# Side-chain substitutions in a minibinder against a DUF6036 protein

A phenylalanine in a loop, just ahead of a β-strand, is the landmark of this site on a DUF6036 domain-containing protein from Halobacteroidaceae. Our 73-residue minibinder surrounds it with several side chains.

Target sequence: MFGINDRCAGIIMLHPDYENRLEKINIDYNFKFLNVFVLGDYDLIITKIGRGTPKDFEDITQSGVLNSIDKIKLDKLMQEAISFQVGQERIQGYWQTFKDRYF

Starting binder: SPLPPSLDIVVDPNGEIPHTRIIGRVPEEMIEEVEELHRRLGLKERSFRELIRILRRLRREEVDGITDVAFNN

Predicted complex (target, then binder):
């Protein structure tokens, strides 16, 4: 059967404007061609909620990343990202559970 | 005029690769640098292998442009 294979760590949920919040990182290696970036804090949370495992929830709560974001802005960006997803009801459920428990 | 080769790669702490942008022709050295990044960061093996496969195809076909890759499964 052709389709999305959950063995591939699932579908990566990204907000459509995530590129505007990327941070370039320095790998201690002299790359000639590569530029390496990491997601900003809002987008990291969005990606983890999109997958929604207990480990993902733990990563958010134990990293301290919630201390660096505005919760109203996070909720807005999260709702926008979810709106583009197949299975948005499931992911909305993950987000609501997270908010009920940790907000 | 040909675009200077470069590769912009987005990674996360779990070794996932949400997005990659490949610019210009793909020199063999660019593929070697992706292999080095994998050694240093421990990328997810399937995502790494898929990216290498794409780079090798672009190199073989002598593609010269902008290619965006998002790893959806």
């Amino acid at each position: 059967m052709f389709g999305i294979n959950d063995r591939c760590a699932g579908i990566i949920m990204l907000h459509p404007d995530y590129e505007n919040r990327l941070e370039k990182i320095n790998i201690d290696y002299n790359f000639k061609f590569l530029n390496v970036f990491v997601l900003g804090d809002y987008d990291l949370i969005i990606t983890k909620i999109g997958r929604g495992t207990p480990k993902d929830f733990e990563d958010i709560t134990q990293s301290g990343v919630l201390n660096s974001i505005d919760k109203i802005k996070l909720d807005k960006l999260m709702q926008e990202a979810i709106s583009f997803q197949v299975g948005q009801e499931r992911i909305q459920g993950y987000w609501q559970t997270f908010k009920d428990r940790y907000f | 005029s040909p675009l200077p080769p470069s590769l912009d790669i987005v990674v996360d702490p779990n070794g996932e690769i949400p997005h990659t942008r490949i610019i210009g022709r793909v020199p063999e050295e660019m593929i070697e640098e992706v292999e080095e990044l994998h050694r240093r960061l421990g990328l997810k093996e399937r995502s790494f292998r898929e990216l290498i496969r794409i780079l090798r195809r672009l190199r073989r076909e002598e593609v010269d442009g902008i290619t965006d890759v998002a790893f959806n499964n």

Binder Pro5, Pro27, Glu29, Met30 and Glu33 all contact that residue, target Phe33. The binder's first strand pairs with the target backbone from Phe33 to Phe37, while its first helix lies along target residues 27 to 36.

All structures and binding changes here come from computation, with no laboratory measurement. Each design makes one substitution in the template, meaning the best binder so far.

## p.Glu33Tyr

Against the target, the p.Glu33Tyr form is predicted to perform worse than the template. Binder Glu33, in the first helix, hydrogen-bonds to the backbone of target Lys32, Phe33 and Leu34. Tyrosine reaches target Tyr29 but makes none of these bonds, and the binder shifts. Ring contact appears to be a poor exchange for them.

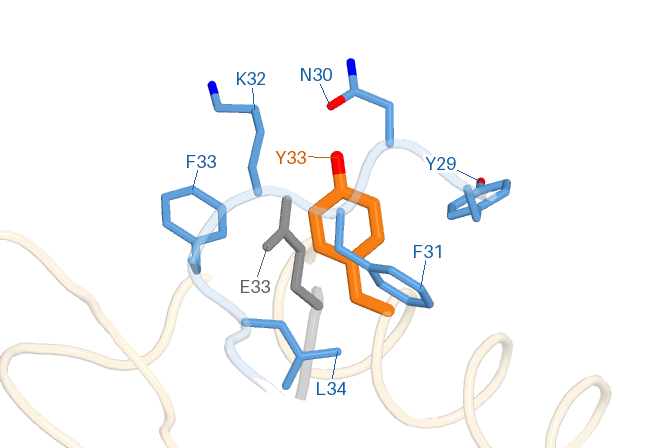
p.Glu33Tyr beside target residues Tyr29 to Leu34, with the old side chain gray, the new one orange and the target blue. These views use one predicted model apiece and draw its polar contacts as dashes; some don't hold up in repeat predictions, and the text doesn't count them.

## p.Pro18Val

When p.Pro18Val is introduced, predicted binding improves. Proline, in the binder's second strand, rests on target Ile12 and Leu14; valine keeps both and adds Leu39. Binder Val11 also gains a backbone hydrogen bond to target Leu39. Valine probably helps by being both hydrophobic and well suited to a strand. This design becomes the template.

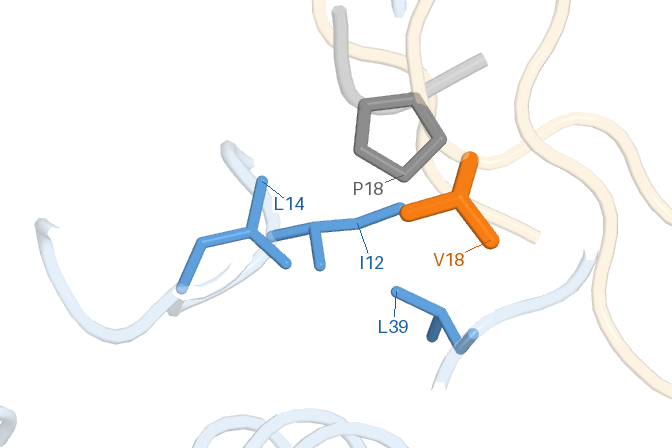
p.Pro18Val with target Ile12, Leu14 and Leu39.

## p.Glu33Leu

Should p.Glu33Leu be made, recognition of the target is expected to deteriorate. Leucine touches the same target residues as glutamate, Phe31 through Leu34, but its side chain cannot hydrogen-bond. A new salt bridge between binder Glu29 and target Lys32 apparently fails to compensate.

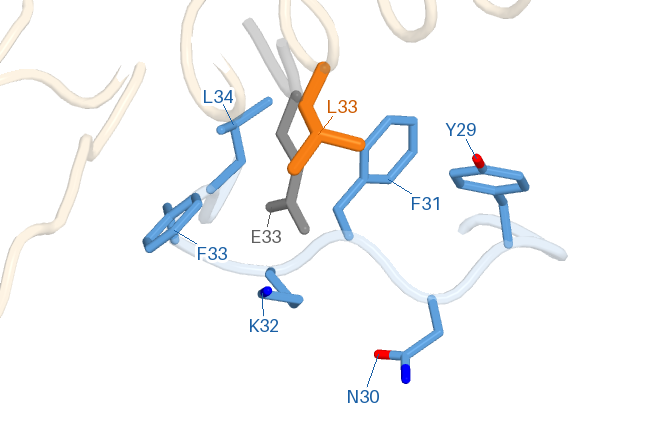
p.Glu33Leu beside target residues Tyr29 to Leu34.

## p.Asp68Gly

For p.Asp68Gly, modelled binding falls relative to the template. Binder Asp68, in the third strand, has no consistent target contact. Glycine only grazes target Asn5, and the binder moves. Its flexibility may loosen the strand.

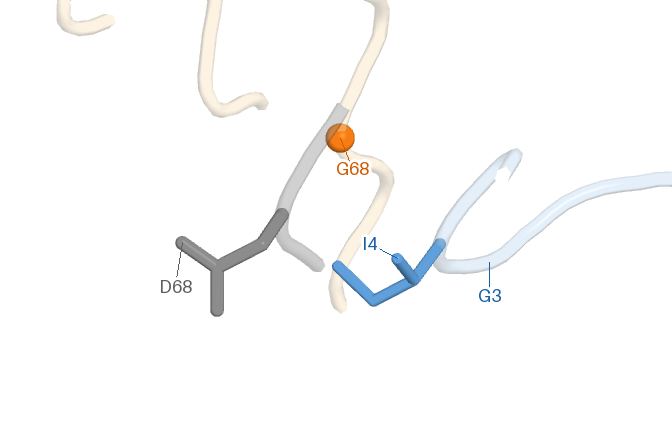
p.Asp68Gly near target Gly3 and Ile4.

## p.Asp8Tyr

The p.Asp8Tyr form performs worse than the template in the prediction. Binder Asp8, on the first strand, hydrogen-bonds to target Asn35 and lies against Phe37. Tyrosine touches both but gives up the bond, which suggests that a short polar partner suits the asparagine better.

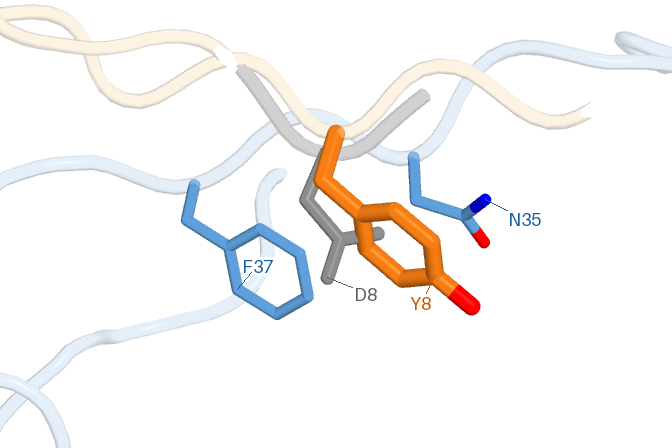
p.Asp8Tyr with target Asn35 and Phe37.

## p.Thr67Glu

Introducing p.Thr67Glu leaves computed binding essentially unchanged. Neither side chain at this third-strand position holds a lasting contact with the target, so the added charge seems to matter little. The template stays.

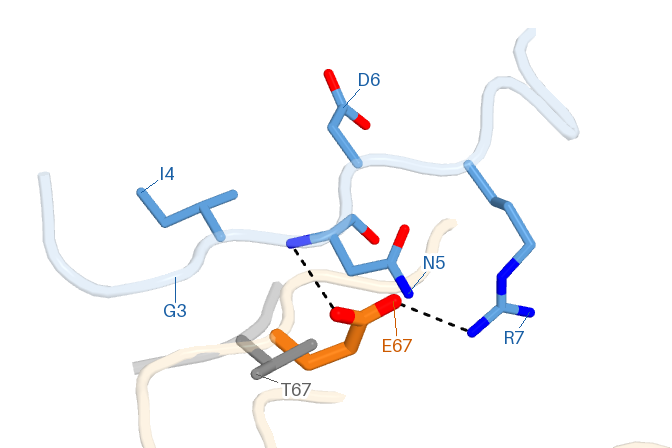
p.Thr67Glu near target residues Gly3 to Arg7.

## p.Glu16Arg

With p.Glu16Arg, recognition of the target is expected to improve. In the template, this loop glutamate has no persistent target contact. Arginine sits close to target Arg51, a like charge, and binder Arg21 loses its salt bridge to target Glu19. These contacts do not explain the gain. The template now carries p.Pro18Val/p.Glu16Arg.

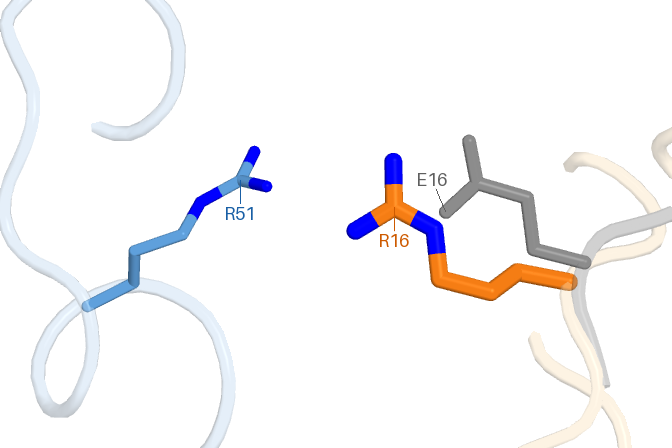
p.Glu16Arg with target Arg51.

## p.Glu36Met

Relative to the template, predicted binding deteriorates with p.Glu36Met. Both side chains lean from the binder's first helix onto target Tyr29 and Phe31, and binder Leu37 even gains contact with target Ile27. Nothing in the contacts accounts for the decline.

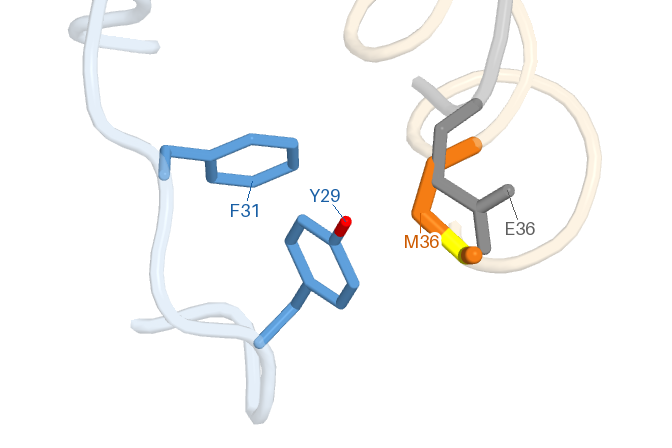
p.Glu36Met with target Tyr29 and Phe31.

## p.Asp68Gly on the updated template

The p.Asp68Gly form is predicted to perform worse than this template too. Where aspartate had no regular partner, glycine brushes target Met1, Asn5 and Arg7. Binder Val10 loses target Tyr18, and binder Val18 loses target Ile12. The effect again looks indirect, perhaps through a looser strand.

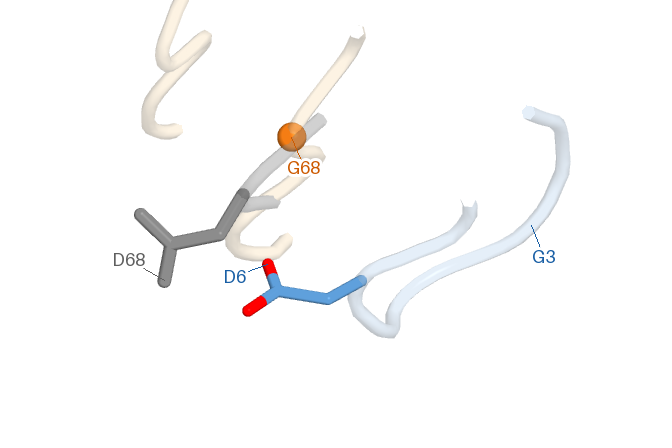
p.Asp68Gly near target Gly3 and Asp6.

## p.Val69Ile

When p.Val69Ile enters the template, modelled binding weakens. Valine, in the third strand, stays largely clear of the target, and isoleucine only skims target Ile4. The binder shifts, and its Phe71 loses a backbone hydrogen bond to target Ile12. The extra carbon may disturb how this strand settles.

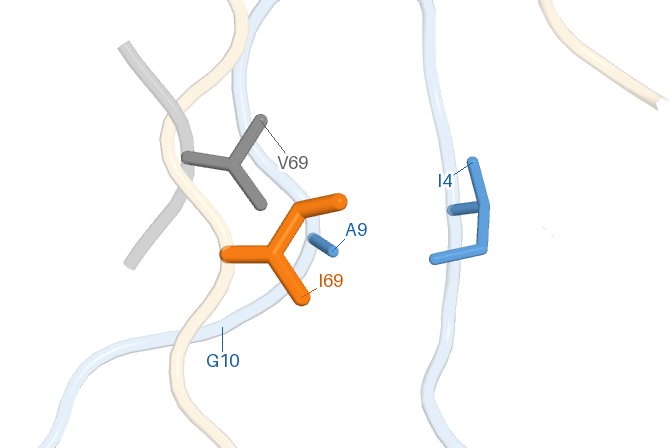
p.Val69Ile near target Ile4, Ala9 and Gly10.

## p.Ile9Leu

Should p.Ile9Leu be made, recognition is predicted to suffer. This first-strand position keeps its backbone hydrogen bonds to target Asn35 and Phe37, but leucine loses isoleucine's contact with target Leu34. The bond from binder Phe71 also goes. Since the two residues are isomers, side-chain shape is the likely cause.

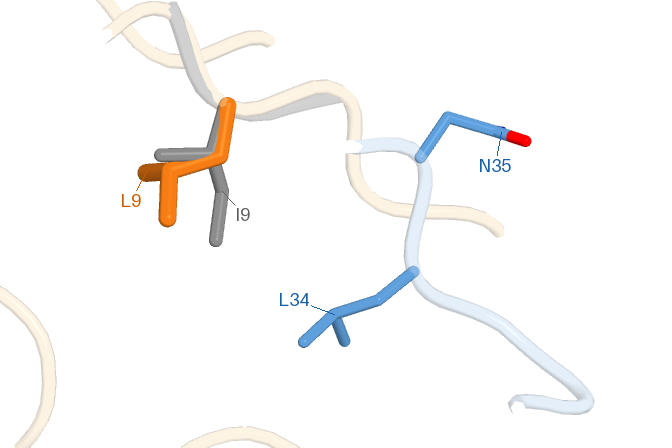
p.Ile9Leu with target Leu34 and Asn35.

## p.Glu33Met

For p.Glu33Met, computed binding drops below the template's. Methionine still reaches target Phe31, Lys32 and Leu34, but loses contact with Phe33 and all of glutamate's hydrogen bonds to the backbone. A long, flexible side chain seems insufficient without a polar tip.

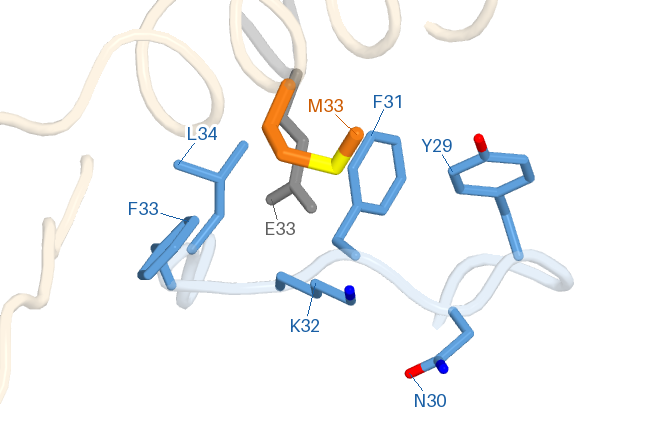
p.Glu33Met beside target residues Tyr29 to Leu34.

## p.Leu41Lys

The p.Leu41Lys form is predicted to perform on a par with the template. Leucine, in the binder's first helix, is only marginally in contact with target Val36; lysine lies against target Ile25, plausibly through its hydrocarbon stem. This peripheral position appears to tolerate charge, and the template is retained.

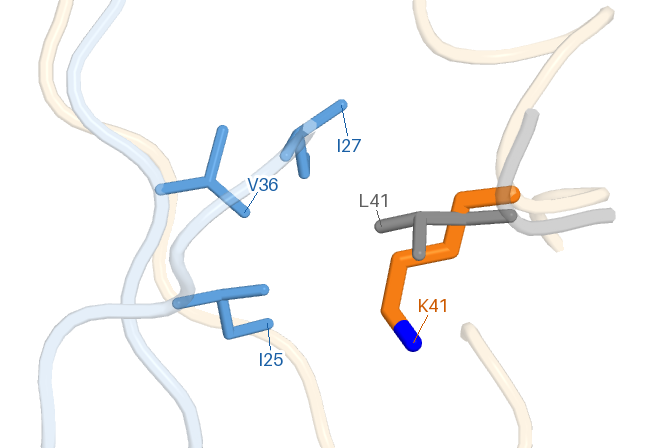
p.Leu41Lys with target Ile25, Ile27 and Val36.

## p.Thr67Ile

Introducing p.Thr67Ile weakens predicted binding. In this template, threonine lightly touches target Met1 and Phe2, and isoleucine makes equally faint contact with Phe2 and Gly3. Binder Phe71 and Asn73 both lose their hold on target Ile12. Since glutamate was tolerated earlier, this position may prefer a polar residue.

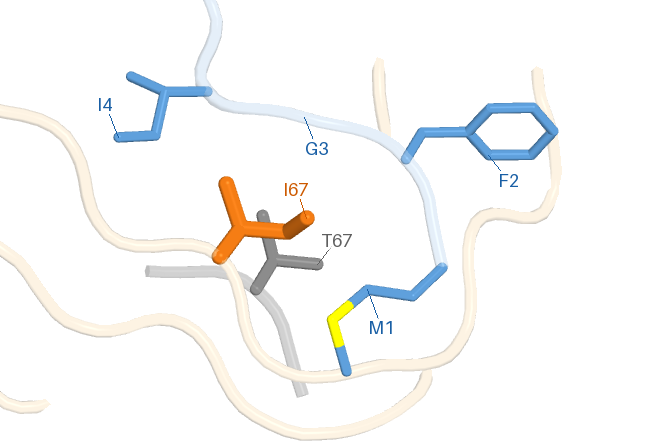
p.Thr67Ile near target residues Met1 to Ile4.

## p.Glu33Ala

With p.Glu33Ala, recognition is expected to deteriorate sharply. Of glutamate's four target partners, alanine reaches only Leu34, and it makes no hydrogen bonds there. Binder Arg40 also loses its bond to the backbone of target Asp28. Removing both packing and polar anchoring probably explains the size of the loss.

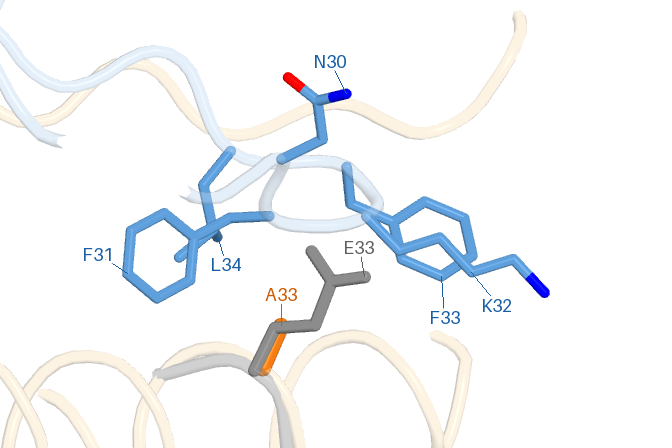
p.Glu33Ala beside target residues Asn30 to Leu34.

## p.Glu33Gln

Relative to the template, modelled binding stays about the same with p.Glu33Gln. Glutamine keeps contact with target Phe31 through Leu34 and hydrogen-bonds to the backbone of Lys32 and Phe33, though no longer to Leu34. We infer that hydrogen bonding at this reach matters more than negative charge. The template keeps glutamate.

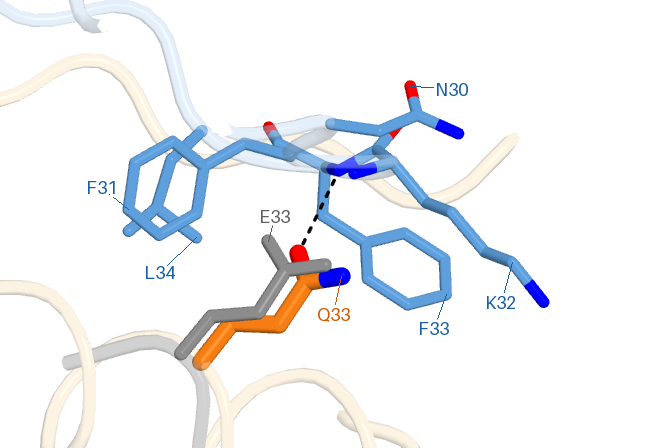
p.Glu33Gln beside target residues Asn30 to Leu34.

## p.Val34Trp

The p.Val34Trp form is predicted to perform far worse than the template. Binder Val34, in the first helix, sits against target Leu34, which the much larger tryptophan hardly contacts. Binder Val10 and Val18 also lose target Tyr18 and Leu14, respectively. The bulky ring probably cannot fit without disturbing the surrounding packing.

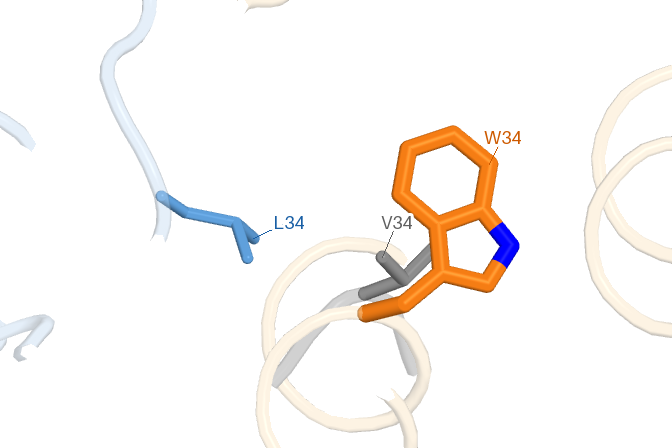
p.Val34Trp with target Leu34.

## p.Asn72Asp

When p.Asn72Asp is introduced, computed binding is greatly weakened. Asparagine, in the binder's terminal loop, lightly contacts target Asn5, Arg7 and Ala9 through Ile12. Aspartate retains only Ala9 and Gly10, and binder Phe71 loses its backbone bond to target Ile12. As the two side chains are similar in size, the new charge or the lost amide may be responsible.

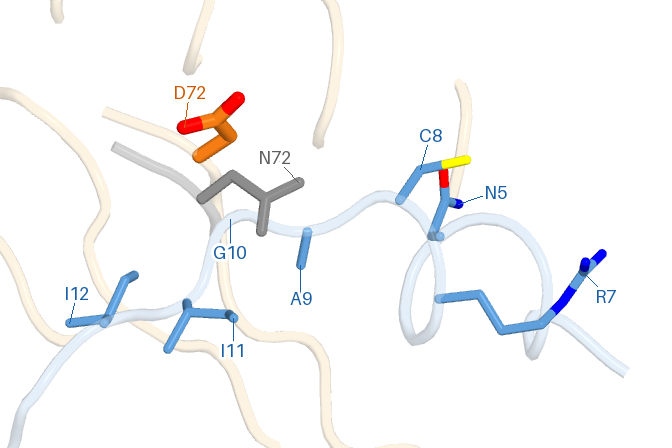
p.Asn72Asp near target Asn5 and residues Arg7 to Ile12.

## The final design

The best design is p.Pro18Val/p.Glu16Arg. It is predicted to bind far better than the starting binder, and its modelled interface is a confident one.

Final binder: SPLPPSLDIVVDPNGRIVHTRIIGRVPEEMIEEVEELHRRLGLKERSFRELIRILRRLRREEVDGITDVAFNN

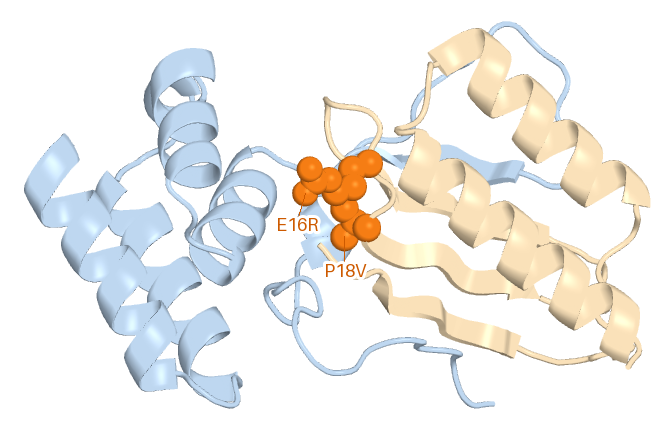
The final complex, with the target pale blue, the binder pale orange and the side chains that differ from the start as orange spheres.

## What the predictions favor against this target

The predictions favor a binder whose first strand pairs with the target backbone from Phe33 to Leu39. On that strand, position 8 suits a short hydrogen-bonding partner for target Asn35, and position 9 suits isoleucine against target Leu34.

In the binder's first helix, position 33 calls for glutamate or glutamine to bond with the backbone around target Phe33. Tyrosine, leucine, methionine and especially alanine fare worse. Position 34 does best as compact valine, with tryptophan strongly disfavored, and position 36 prefers glutamate to methionine.

Valine at binder position 18 suits the hydrophobic patch of target Ile12, Leu14 and Leu39. Arginine is favored at 16, although its contacts do not show why.

Finally, the models favor preserving the binder's C-terminal segment, where Phe71 and Asn73 bond to the backbone of target Ile12 and Gly10. That means avoiding isoleucine at 67 or 69, glycine at 68 and, above all, aspartate at 72. Lysine at 41 and glutamate at 67 are tolerated, with no predicted gain.